Study questions: antibody Fv substitutions against a bacterial polyketide cyclase

The target is a polyketide cyclase from Bacteria; the sequence shown may be one domain of it.

Target sequence: MWTAQHSLIVKSTPEKVWQVWRDVEHWNSWDASIQWSKMEGPFEVGTKGVVKAQNGPAARFKITECTLKRSFTTSSRLPLATLHFIHTLKPTKAGVELIHTIEMVGPLTFFFARCLGKSLAEGVPKAMRKLKKQIES

Starting antibody Fv, heavy chain (HC) and light chain (LC), each numbered sequentially from its first residue: VH: QVQLQQSGPGLVKPSQTLSLTCTVAGGSINSLAGQLSWIRQPAGKGLEWIGRIEGPYDTEYNPSLKSRVTISVDTSKNQFSLRLSSVTAEDTAVYYCARDDNEFPFLPGAMAVWGKGTTVTVSS VL: AIRMTQSPSSLSASVGDRVTITCQASQDNIGQANWYQQKPGKAPKLLIYVTILRGTGVPSRFSGSGFGTDFTFTISSLQPEDIATYYCQQHGASSSTFGQGTKLEIK

Here is the predicted structure of the unmutated complex.
């Protein structure tokens, strides 16, 4: 298993964070690695979507976990591996703690971690800082 | 299985526009993922990538050909097309269409499905 | 644009031999390469993608390896039906480049 994680605190509410997170078609407003993204249905477990990165082909994902105003996970296939993007929020005294976690599992995890791991890990803090700025504005 | 069926004229006069079409069979061209490419090969020479299209609007072309190339999609006919303008004898080649069915995020695609090729001769 | 330099340009080997073809990219493109086989009069066929993965139905004697800019394609035990020209490819977000090809013949 390979993982990368970043957390920060946003001075906002779980409700506001959730609204920004579930607005899939505007993920490019806070994640610069995304050119465009779409849902093929409602924001719930089982629904598929497509994300087009700035560098790379458009690729499918599926919502595999969704707990209203607490967390959601999107999952995508790699050859002989699975990539999970896990989003969690926790209310705190200072605001809401956001935790974005990338998890890779499967037989070829070590190969794809070597190829993709650094860029994925570096992208998470960058996207989260823009997300914080957008929510607090 | 997805198959690619090529059509278009085999003889084109110099200065004219070469127009080739590739029809997707056994699947939909309307995938939100996947790339559609054109490649050519002059007799006895290697493969030259011409360009690709992803969806109806996202095109990329070989810089050496970019000023003369247009790739487009007609979803109602399940087809994509190549137009190469102002042809010369140097454009004589076998032209292939190809499809990348790779839906894996962050990974570059590979051309898993190829048409059989169309031999195009540019001659007066 | 990325250039792919493929070696050797031609190769003659006996049935059962181990065959190795190399490809060098002029710059790093996420360390990935594809390999294609083309028999005379036929369209190319994908053998190896993502540097190491065999395409559907591709025999286990075909393999790939590499990292960064240096890629290797191997046939572990050459068969008569492997007479073909082999191409490497680096396929990026904005362009794609094939190596010049390696003609493989059997003695």
């Amino acid at each position: 298993m390979w993982t990368a994680q970043h957390s920060l605190i946003v001075k906002s509410t779980p409700e506001k964070v959730w609204q920004v997170w579930r607005d899939v078609e505007h993920w490019n407003s806070w994640d610069a690695s995304i050119q465009w993204s779409k849902m093929e249905g409602p924001f719930e477990v089982g629904t598929k979507g497509v994300v087009k990165a700035q560098n790379g082909p458009a690729a499918r994902f599926k919502i595999t976990e969704c707990t209203l105003k607490r967390s959601f996970t999107t999952s995508s296939r790699l050859p002989l591996a699975t990539l999970h993007f896990i989003h969690t929020l926790k209310p705190t005294k200072a605001g809401v703690e956001l935790i974005h976690t990338i998890e890779m599992v499967g037989p070829l995890t070590f190969f794809f971690a070597r190829c993709l791991g650094k860029s994925l890990a570096e992208g998470v803090p960058k996207a989260m800082r823009k997300l914080k700025k957008q929510i607090e504005s | 299985q997805v198959q690619l069926q090529q059509s278009g004229p085999g003889l084109v006069k110099p200065s004219q526009t070469l127009s080739l079409t590739c029809t997707v069979a056994g699947g939909s061209i309307n995938s939100l993922a996947g790339q559609l490419s054109w490649i050519r090969q002059p007799a006895g020479k290697g493969l030259e990538w011409i360009g690709r299209i992803e969806g109806p609007y996202d095109t990329e072309y070989n810089p050496s050909l970019k000023s003369r190339v247009t790739i487009s999609v007609d979803t109602s006919k399940n087809q994509f097309s190549l137009r190469l303008s102002s042809v010369t004898a140097e454009d004589t080649a076998v032209y292939y269409c190809a499809r990348d069915d790779n839906e894996f995020p962050f990974l570059p695609g590979a051309m898993a499905v190829w048409g059989k090729g169309t031999t195009v001769t540019v001659s007066s | 644009a990325i250039r792919m330099t493929q070696s050797p340009s031609s190769l003659s080997a006996s049935v059962g031999d181990r065959v190795t073809i190399t490809c060098q990219a002029s710059q790093d493109n996420i360390g990935q390469a594809n390999w294609y086989q083309q028999k005379p009069g036929k369209a190319p066929k994908l053998l190896i993608y993502v540097t190491i993965l065999r395409g559907t139905g591709v025999p286990s004697r075909f393999s790939g390896s590499g990292f960064g800019t240096d890629f290797t394609f191997t046939i572990s035990s050459l068969q008569p039906e492997d007479i073909a020209t082999y191409y490497c490819q680096q396929h990026g977000a904005s362009s794609s480049t094939f190596g010049q090809g390696t003609k493989l013949e059997i003695k």

All structures here are computed, and each effect comes from comparing the interface scores a structure prediction model gives; nothing was measured.

1. HC A33 sits in CDR-H1, where it makes only slight contact with target A58. The substitution is HC A33V, and the incumbent is the starting design. Can you please tell me, is the A33V variant better, worse, or the same as the incumbent for predicted binding to the target? Prediction: Better, by a large margin. V33 now rests against target V50, A58, A59 and R60. The likely reason is size: valine is still nonpolar but larger than alanine, so it covers more of this mostly nonpolar patch. V33 is carried forward in the new incumbent.

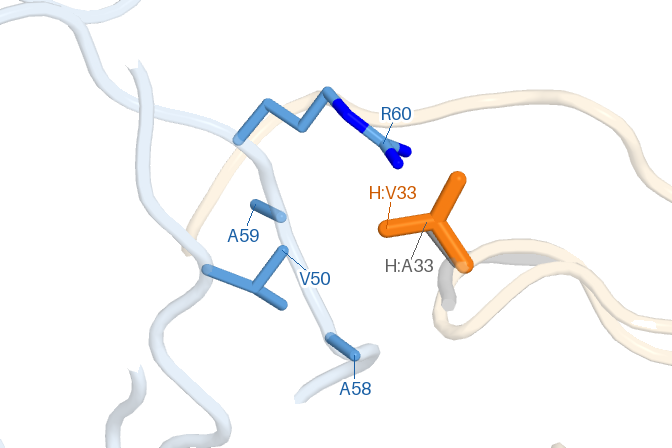
Close-up of HC A33V, with the old side chain in gray, the new one in orange and target residues V50, A58, A59 and R60 in blue. In every panel, a dashed line is a polar contact in that particular model; the text counts only contacts that most of the models share.

2. HC P105, in CDR-H3, lies against target A59, S76 and L78. The substitution is HC P105S. Classify the P105S variant as affinity-enhancing, affinity-reducing, or neutral toward the target, as modelled. Prediction: Affinity-reducing, and strongly so. S105 keeps A59 and gains hydrogen bonds to the backbone of target R60 and, through its own backbone, to that of R77. Yet it loses S76 and L78, and HC V33 loses A58 and A59. Serine is smaller and more polar than proline, so the new hydrogen bonds probably don't repay the lost nonpolar contact. The incumbent stays.

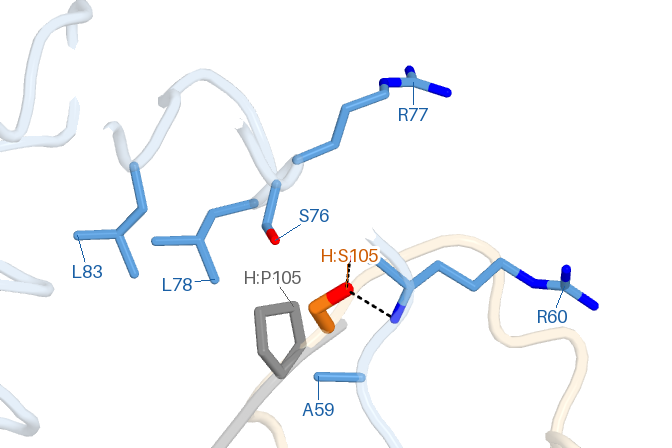
Close-up of HC P105S with target residues A59, R60, S76, R77, L78 and L83.

3. HC L107, also in CDR-H3, touches target L78, P79, F112 and L116. The substitution is HC L107I, which swaps one nonpolar side chain for another of the same size but different shape. I'd be very thankful if you could tell me whether the L107I variant loses or gains predicted affinity relative to the incumbent. Prediction: It loses affinity, a plain drop rather than a large one. I107 keeps only F112. Since size and polarity hardly change, the different branching of isoleucine is the likely cause of the lost contacts. The incumbent stays.

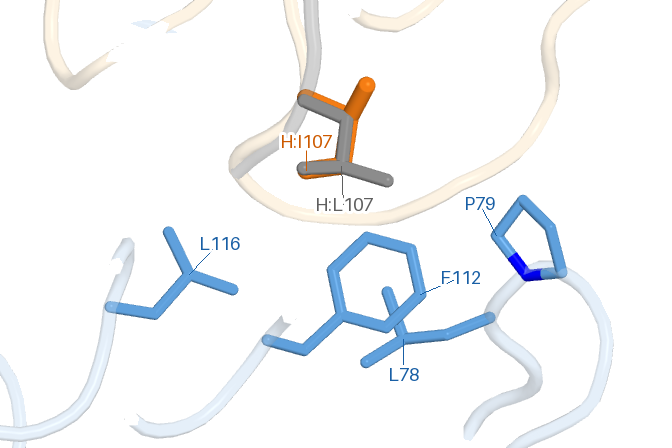
Close-up of HC L107I with target residues L78, P79, F112 and L116.

4. The same HC L107, with the same four target neighbours, is now replaced by a long, positively charged residue: HC L107K. Rate L107K as positive, negative, or null for predicted affinity. Prediction: Negative, most likely, and the drop is large. The model can't place K107 with confidence, so no new contacts can be read. A charged side chain probably suits L78, P79, F112 and L116 poorly, as all four are nonpolar. The incumbent stays.

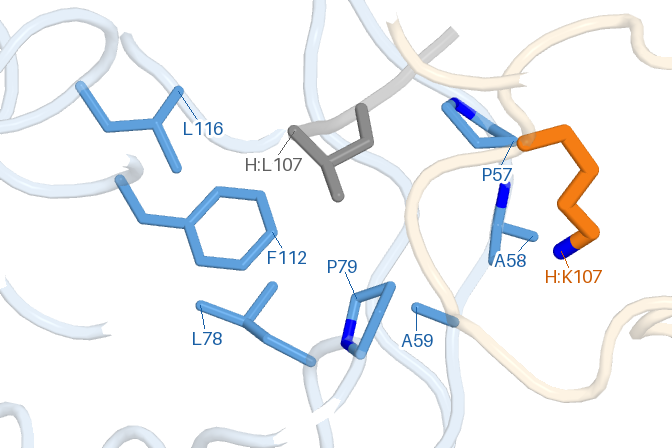
Close-up of HC L107K, the variant laid onto the earlier design's pose, with target residues including L78, P79, F112 and L116.

5. HC V33 now contacts target V50, A58, A59 and R60. The substitution is HC V33E, which puts a negative charge near the positive R60 but also beside three nonpolar residues. Can you please tell me, is the V33E variant better, worse, or the same as the incumbent for predicted binding? Prediction: Worse, by a large margin. E33 has no confidently modelled position, and no salt bridge with R60 is seen. The likely problem is a charge set among V50, A58 and A59. The incumbent keeps V33.

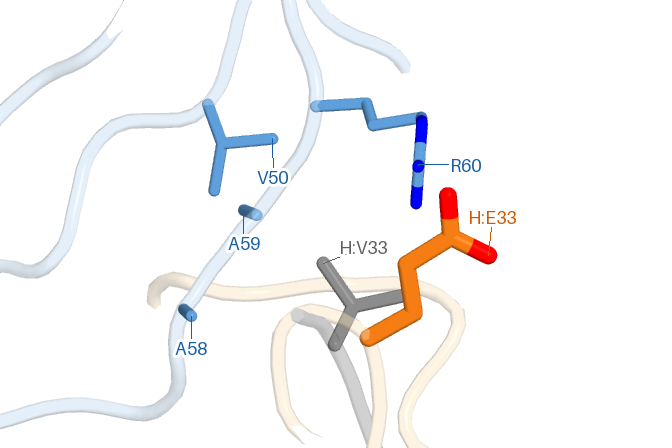
Close-up of HC V33E, the variant laid onto the earlier design's pose, with target residues V50, A58, A59 and R60.

6. Three CDR-H3 substitutions come together: HC E103L, HC P105R and HC L107F. E103 lightly touches target A59, R60 and R77; P105 meets A59, S76 and L78; L107 meets L78, P79, F112 and L116. Classify this variant as affinity-enhancing, affinity-reducing, or neutral toward the target, as modelled. Prediction: Affinity-reducing, and strongly. L103 has only slight contact with R77. R105 reaches A59, S76 and F85, with hydrogen bonds to S76 and, backbone to backbone, to R77. F107 keeps L78, F112 and L116 but not P79. Elsewhere, HC P108 gains P57 while HC F106 loses F85. Removing the negative charge of E103 near R60 and R77 may contribute, but the three effects can't be separated. The incumbent stays.

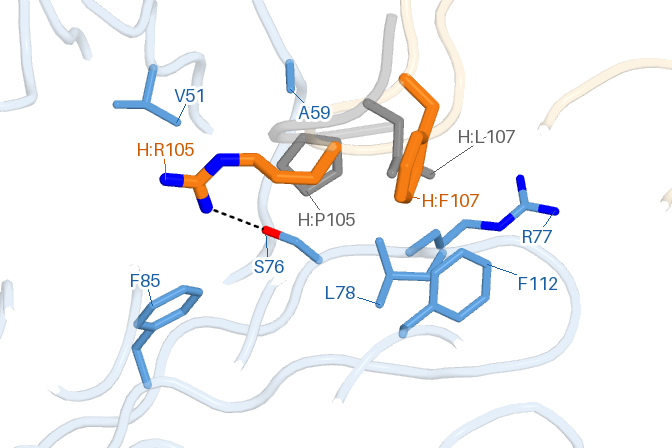
Close-up of HC P105R and HC L107F with target residues including A59, S76, R77, L78, F85 and F112.

7. Here the light chain changes at three places: LC I30T and LC Q32N in CDR-L1, and LC L53Q in CDR-L2. I30 lightly touches target C115 and L116, Q32 rests on F111, and L53 rests on P79. I'd be very thankful if you could tell me whether this variant loses or gains predicted affinity relative to the incumbent. Prediction: It loses affinity, by a large margin. None of the three new side chains is placed with confidence. I30T and L53Q both trade a nonpolar side chain for a polar one beside largely nonpolar neighbours, which may be the cause, though no single substitution can be blamed. The incumbent stays.

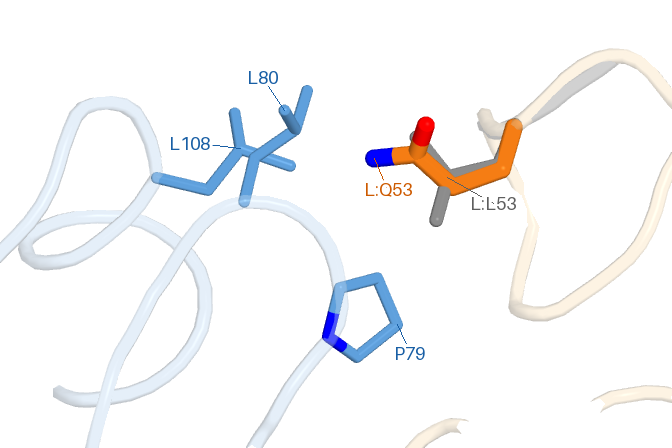
Close-up of LC L53Q, the variant laid onto the earlier design's pose, with target residues P79, L80 and L108.

8. HC L32, in CDR-H1, sits against target V50. The substitution is HC L32F, which offers a larger, aromatic side chain. Rate L32F as positive, negative, or null for predicted affinity. Prediction: Negative, most likely, with a large drop. F32 keeps V50 and even adds W36, so the contacts don't explain the result. The variant is a useful warning that more contact need not mean a better predicted interface. The incumbent keeps L32.

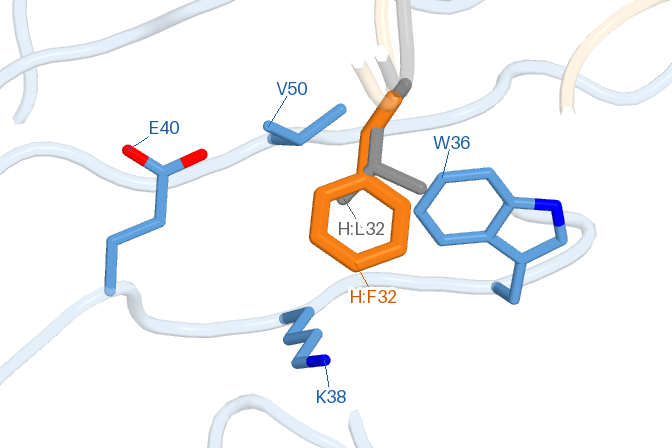
Close-up of HC L32F with target residues W36, K38, E40 and V50.

9. LC Q32, in CDR-L1, lies against target F111. The substitution is LC Q32W, from a mid-sized polar side chain to a large aromatic one. Can you please tell me, is the Q32W variant better, worse, or the same as the incumbent for predicted binding? Prediction: Worse, by a large margin. W32 leaves F111 for C115 and L116. On the heavy chain, F106 gains A59 and L78 and P108 gains P57, but V33 loses A59 and P105 loses S76 and L78. The bulk of tryptophan probably disturbs contacts made by other loops. The incumbent keeps Q32.

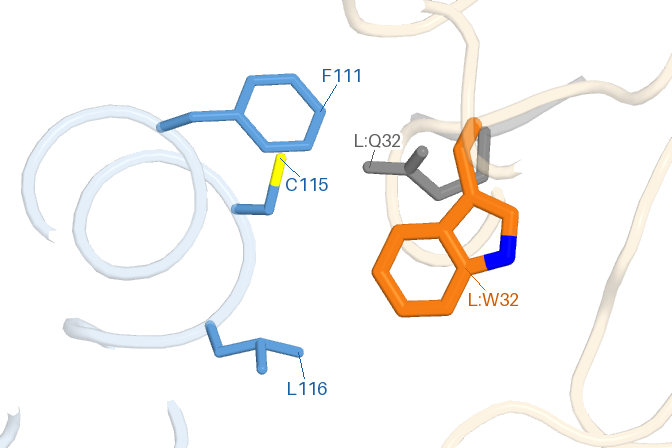
Close-up of LC Q32W with target residues F111, C115 and L116.

10. Three substitutions arrive together: HC N30D in CDR-H1, LC I52L in CDR-L2 and LC A93W in CDR-L3. N30 has no steady target contact, I52 touches target L108 and F111, and A93 touches N55 and G56. Classify this variant as affinity-enhancing, affinity-reducing, or neutral toward the target, as modelled. Prediction: Affinity-enhancing, a plain gain. D30 forms a salt bridge with R60, L52 keeps F111 only, and W93 holds N55 and G56 and adds P57. Nearby, LC Y49 gains P79, LC V50 gains F111 and LC L53 gains L108. Opposite charges at D30 and R60 and the larger surface of W93 are plausible contributors, but the gain belongs to the set. All three are carried forward in the new incumbent, alongside HC V33.

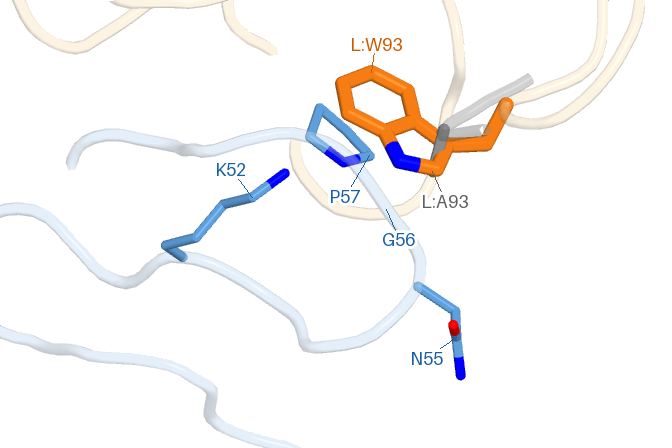
Close-up of LC A93W with target residues K52, N55, G56 and P57.

11. HC P108, in CDR-H3, has no steady target contact. The substitution is HC P108R, which introduces a long, positively charged side chain. I'd be very thankful if you could tell me whether the P108R variant loses or gains predicted affinity relative to the incumbent. Prediction: It loses affinity, by a large margin. R108 does reach target P57, and HC D58 gains contact with K52. However, HC P105 loses S76 and L78, and HC F106 loses F85. The long side chain probably costs more nonpolar contact in its own loop than it adds. The incumbent keeps P108.

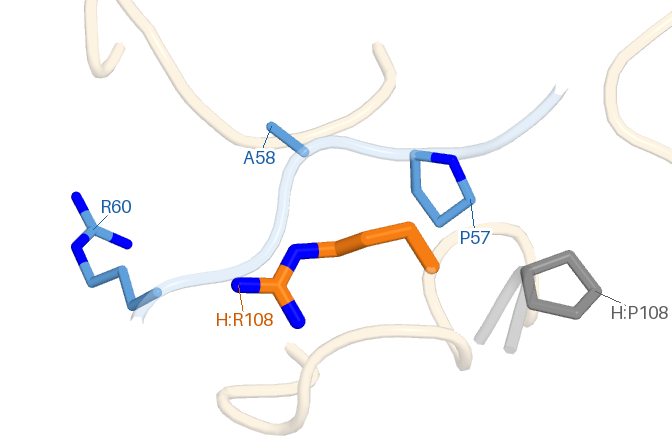
Close-up of HC P108R with target residues P57, A58 and R60.

12. The next variant combines HC F104D and HC L107I, in CDR-H3, with LC L53V, in CDR-L2. F104 covers target R77, L78 and P79; L107 covers L78, P79 and F112; L53 covers P79 and L108. Rate this combination as positive, negative, or null for predicted affinity. Prediction: Negative, most likely, and the drop is large. None of the three new side chains is confidently placed. L107I alone gave a smaller loss against an earlier incumbent, so the others may add to it; replacing an aromatic side chain with a charged one beside L78 and P79 is a likely contributor. The incumbent stays.

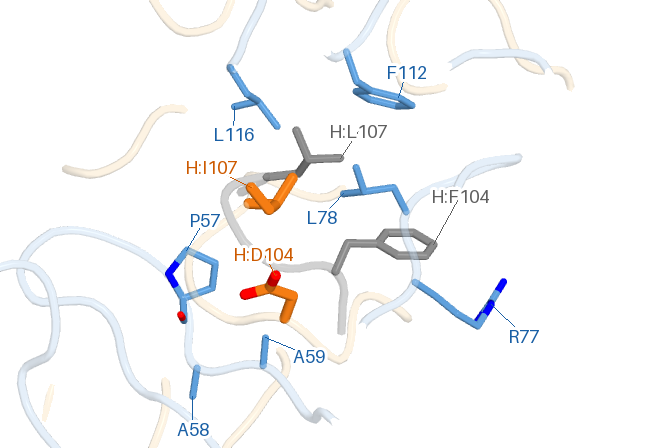
Close-up of HC F104D and HC L107I, the variant laid onto the earlier design's pose, with target residues including R77, L78, F112 and L116.

13. This variant joins HC F106P and HC L107I, in CDR-H3, with LC S96W, in CDR-L3. F106 touches target L83, F85, L116 and L120; L107 touches L78, P79 and F112; S96 has no steady target contact. Can you please tell me, is this variant better, worse, or the same as the incumbent for predicted binding? Prediction: Worse, by a large margin. The modelled pose shifts, and none of the three new residues has a steady target contact. The salt bridges from HC D30 to R60 and from HC E54 to K52 vanish too, as does E54's contact with A58. Loss of the large aromatic F106 may matter, but the set can't be divided. The incumbent stays.

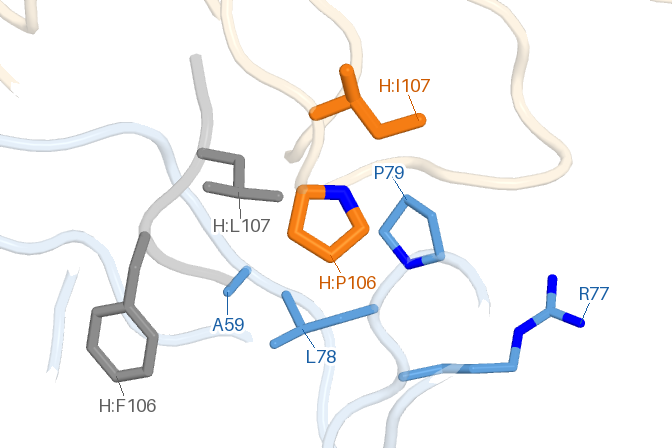
Close-up of HC F106P and HC L107I, the old binder laid onto the new pose, with target residues A59, R77, L78 and P79.

14. HC F104D now stands alone. F104 lies against target R77, L78 and P79, so the substitution brings a negative charge near a positive one while removing an aromatic ring. Classify the F104D variant as affinity-enhancing, affinity-reducing, or neutral toward the target, as modelled. Prediction: Affinity-reducing, and strongly. D104 isn't confidently placed, and no salt bridge with R77 appears. The small, charged side chain probably can't replace phenylalanine's nonpolar cover over L78 and P79. This substitution alone is enough for a large predicted loss. The incumbent keeps F104.

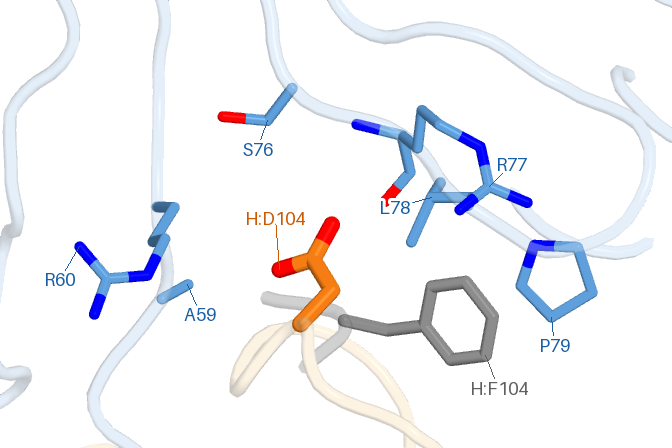
Close-up of HC F104D, the variant laid onto the earlier design's pose, with target residues including R77, L78 and P79.

15. HC F106P is also tried alone. F106 reaches target L83, F85, L116 and L120. I'd be very thankful if you could tell me whether the F106P variant loses or gains predicted affinity relative to the incumbent. Prediction: It loses affinity, by a large margin. P106 has no confidently modelled position. Proline is nonpolar too, but smaller and not aromatic, so it probably can't fill the space between these four nonpolar residues. The incumbent keeps F106.

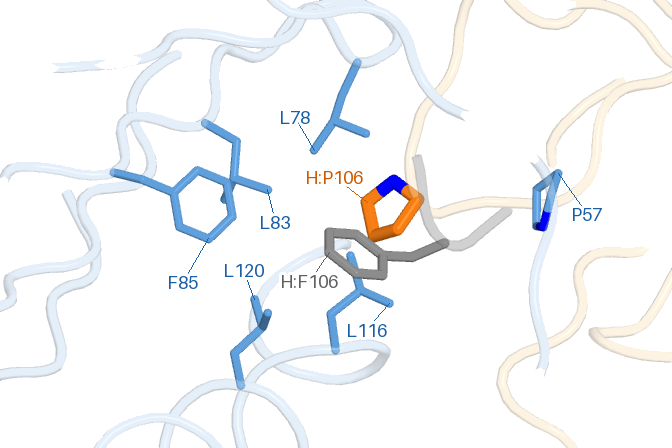
Close-up of HC F106P with target residues including L83, F85, L116 and L120.

The overall best is the variant from question 10, carrying HC A33V, HC N30D, LC I52L and LC A93W. It is predicted to be far better than the starting design.

Best design, heavy and light chains: VH: QVQLQQSGPGLVKPSQTLSLTCTVAGGSIDSLVGQLSWIRQPAGKGLEWIGRIEGPYDTEYNPSLKSRVTISVDTSKNQFSLRLSSVTAEDTAVYYCARDDNEFPFLPGAMAVWGKGTTVTVSS VL: AIRMTQSPSSLSASVGDRVTITCQASQDNIGQANWYQQKPGKAPKLLIYVTLLRGTGVPSRFSGSGFGTDFTFTISSLQPEDIATYYCQQHGWSSSTFGQGTKLEIK

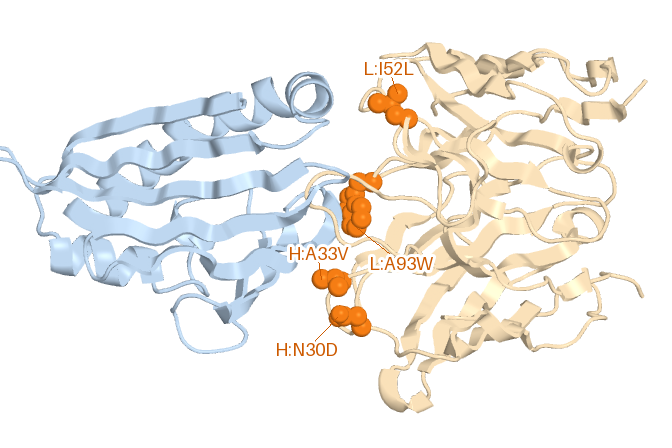
The whole final complex, with the target in pale blue, the binder in pale orange and the side chains that differ from the start as orange spheres.

What this target wants from a binder, as far as the predictions go, is a nonpolar CDR-H3 held in place by acidic residues around it. They favor phenylalanine at HC 104 and 106, proline at 105 and leucine at 107, facing target residues such as L78, P79, F85, F112 and L116. Aspartate at 104, proline at 106, serine at 105 and lysine at 107 each bring a large predicted loss alone, and isoleucine at 107 a plain one. Proline is also favored over arginine at HC 108.

In CDR-H1, the predictions favor valine at HC 33 over alanine or glutamate, and leucine over phenylalanine at HC 32, for reasons the contacts don't show. Acidic residues suit the basic patch: HC E54 and D58 pair with target K52, and HC D30 and E103 with R60. E54 and D58 were never varied, E103 changed only within a set, and D30 arrived in one.

On the light chain, glutamine at LC 32 is favored over tryptophan. Tryptophan at LC 93 and leucine at LC 52 belong to a favorable set, so their separate worth is unknown, as is that of leucine at LC 53. Overall, the predictions advise against placing charge in the nonpolar patches, or adding bulk merely to gain contacts.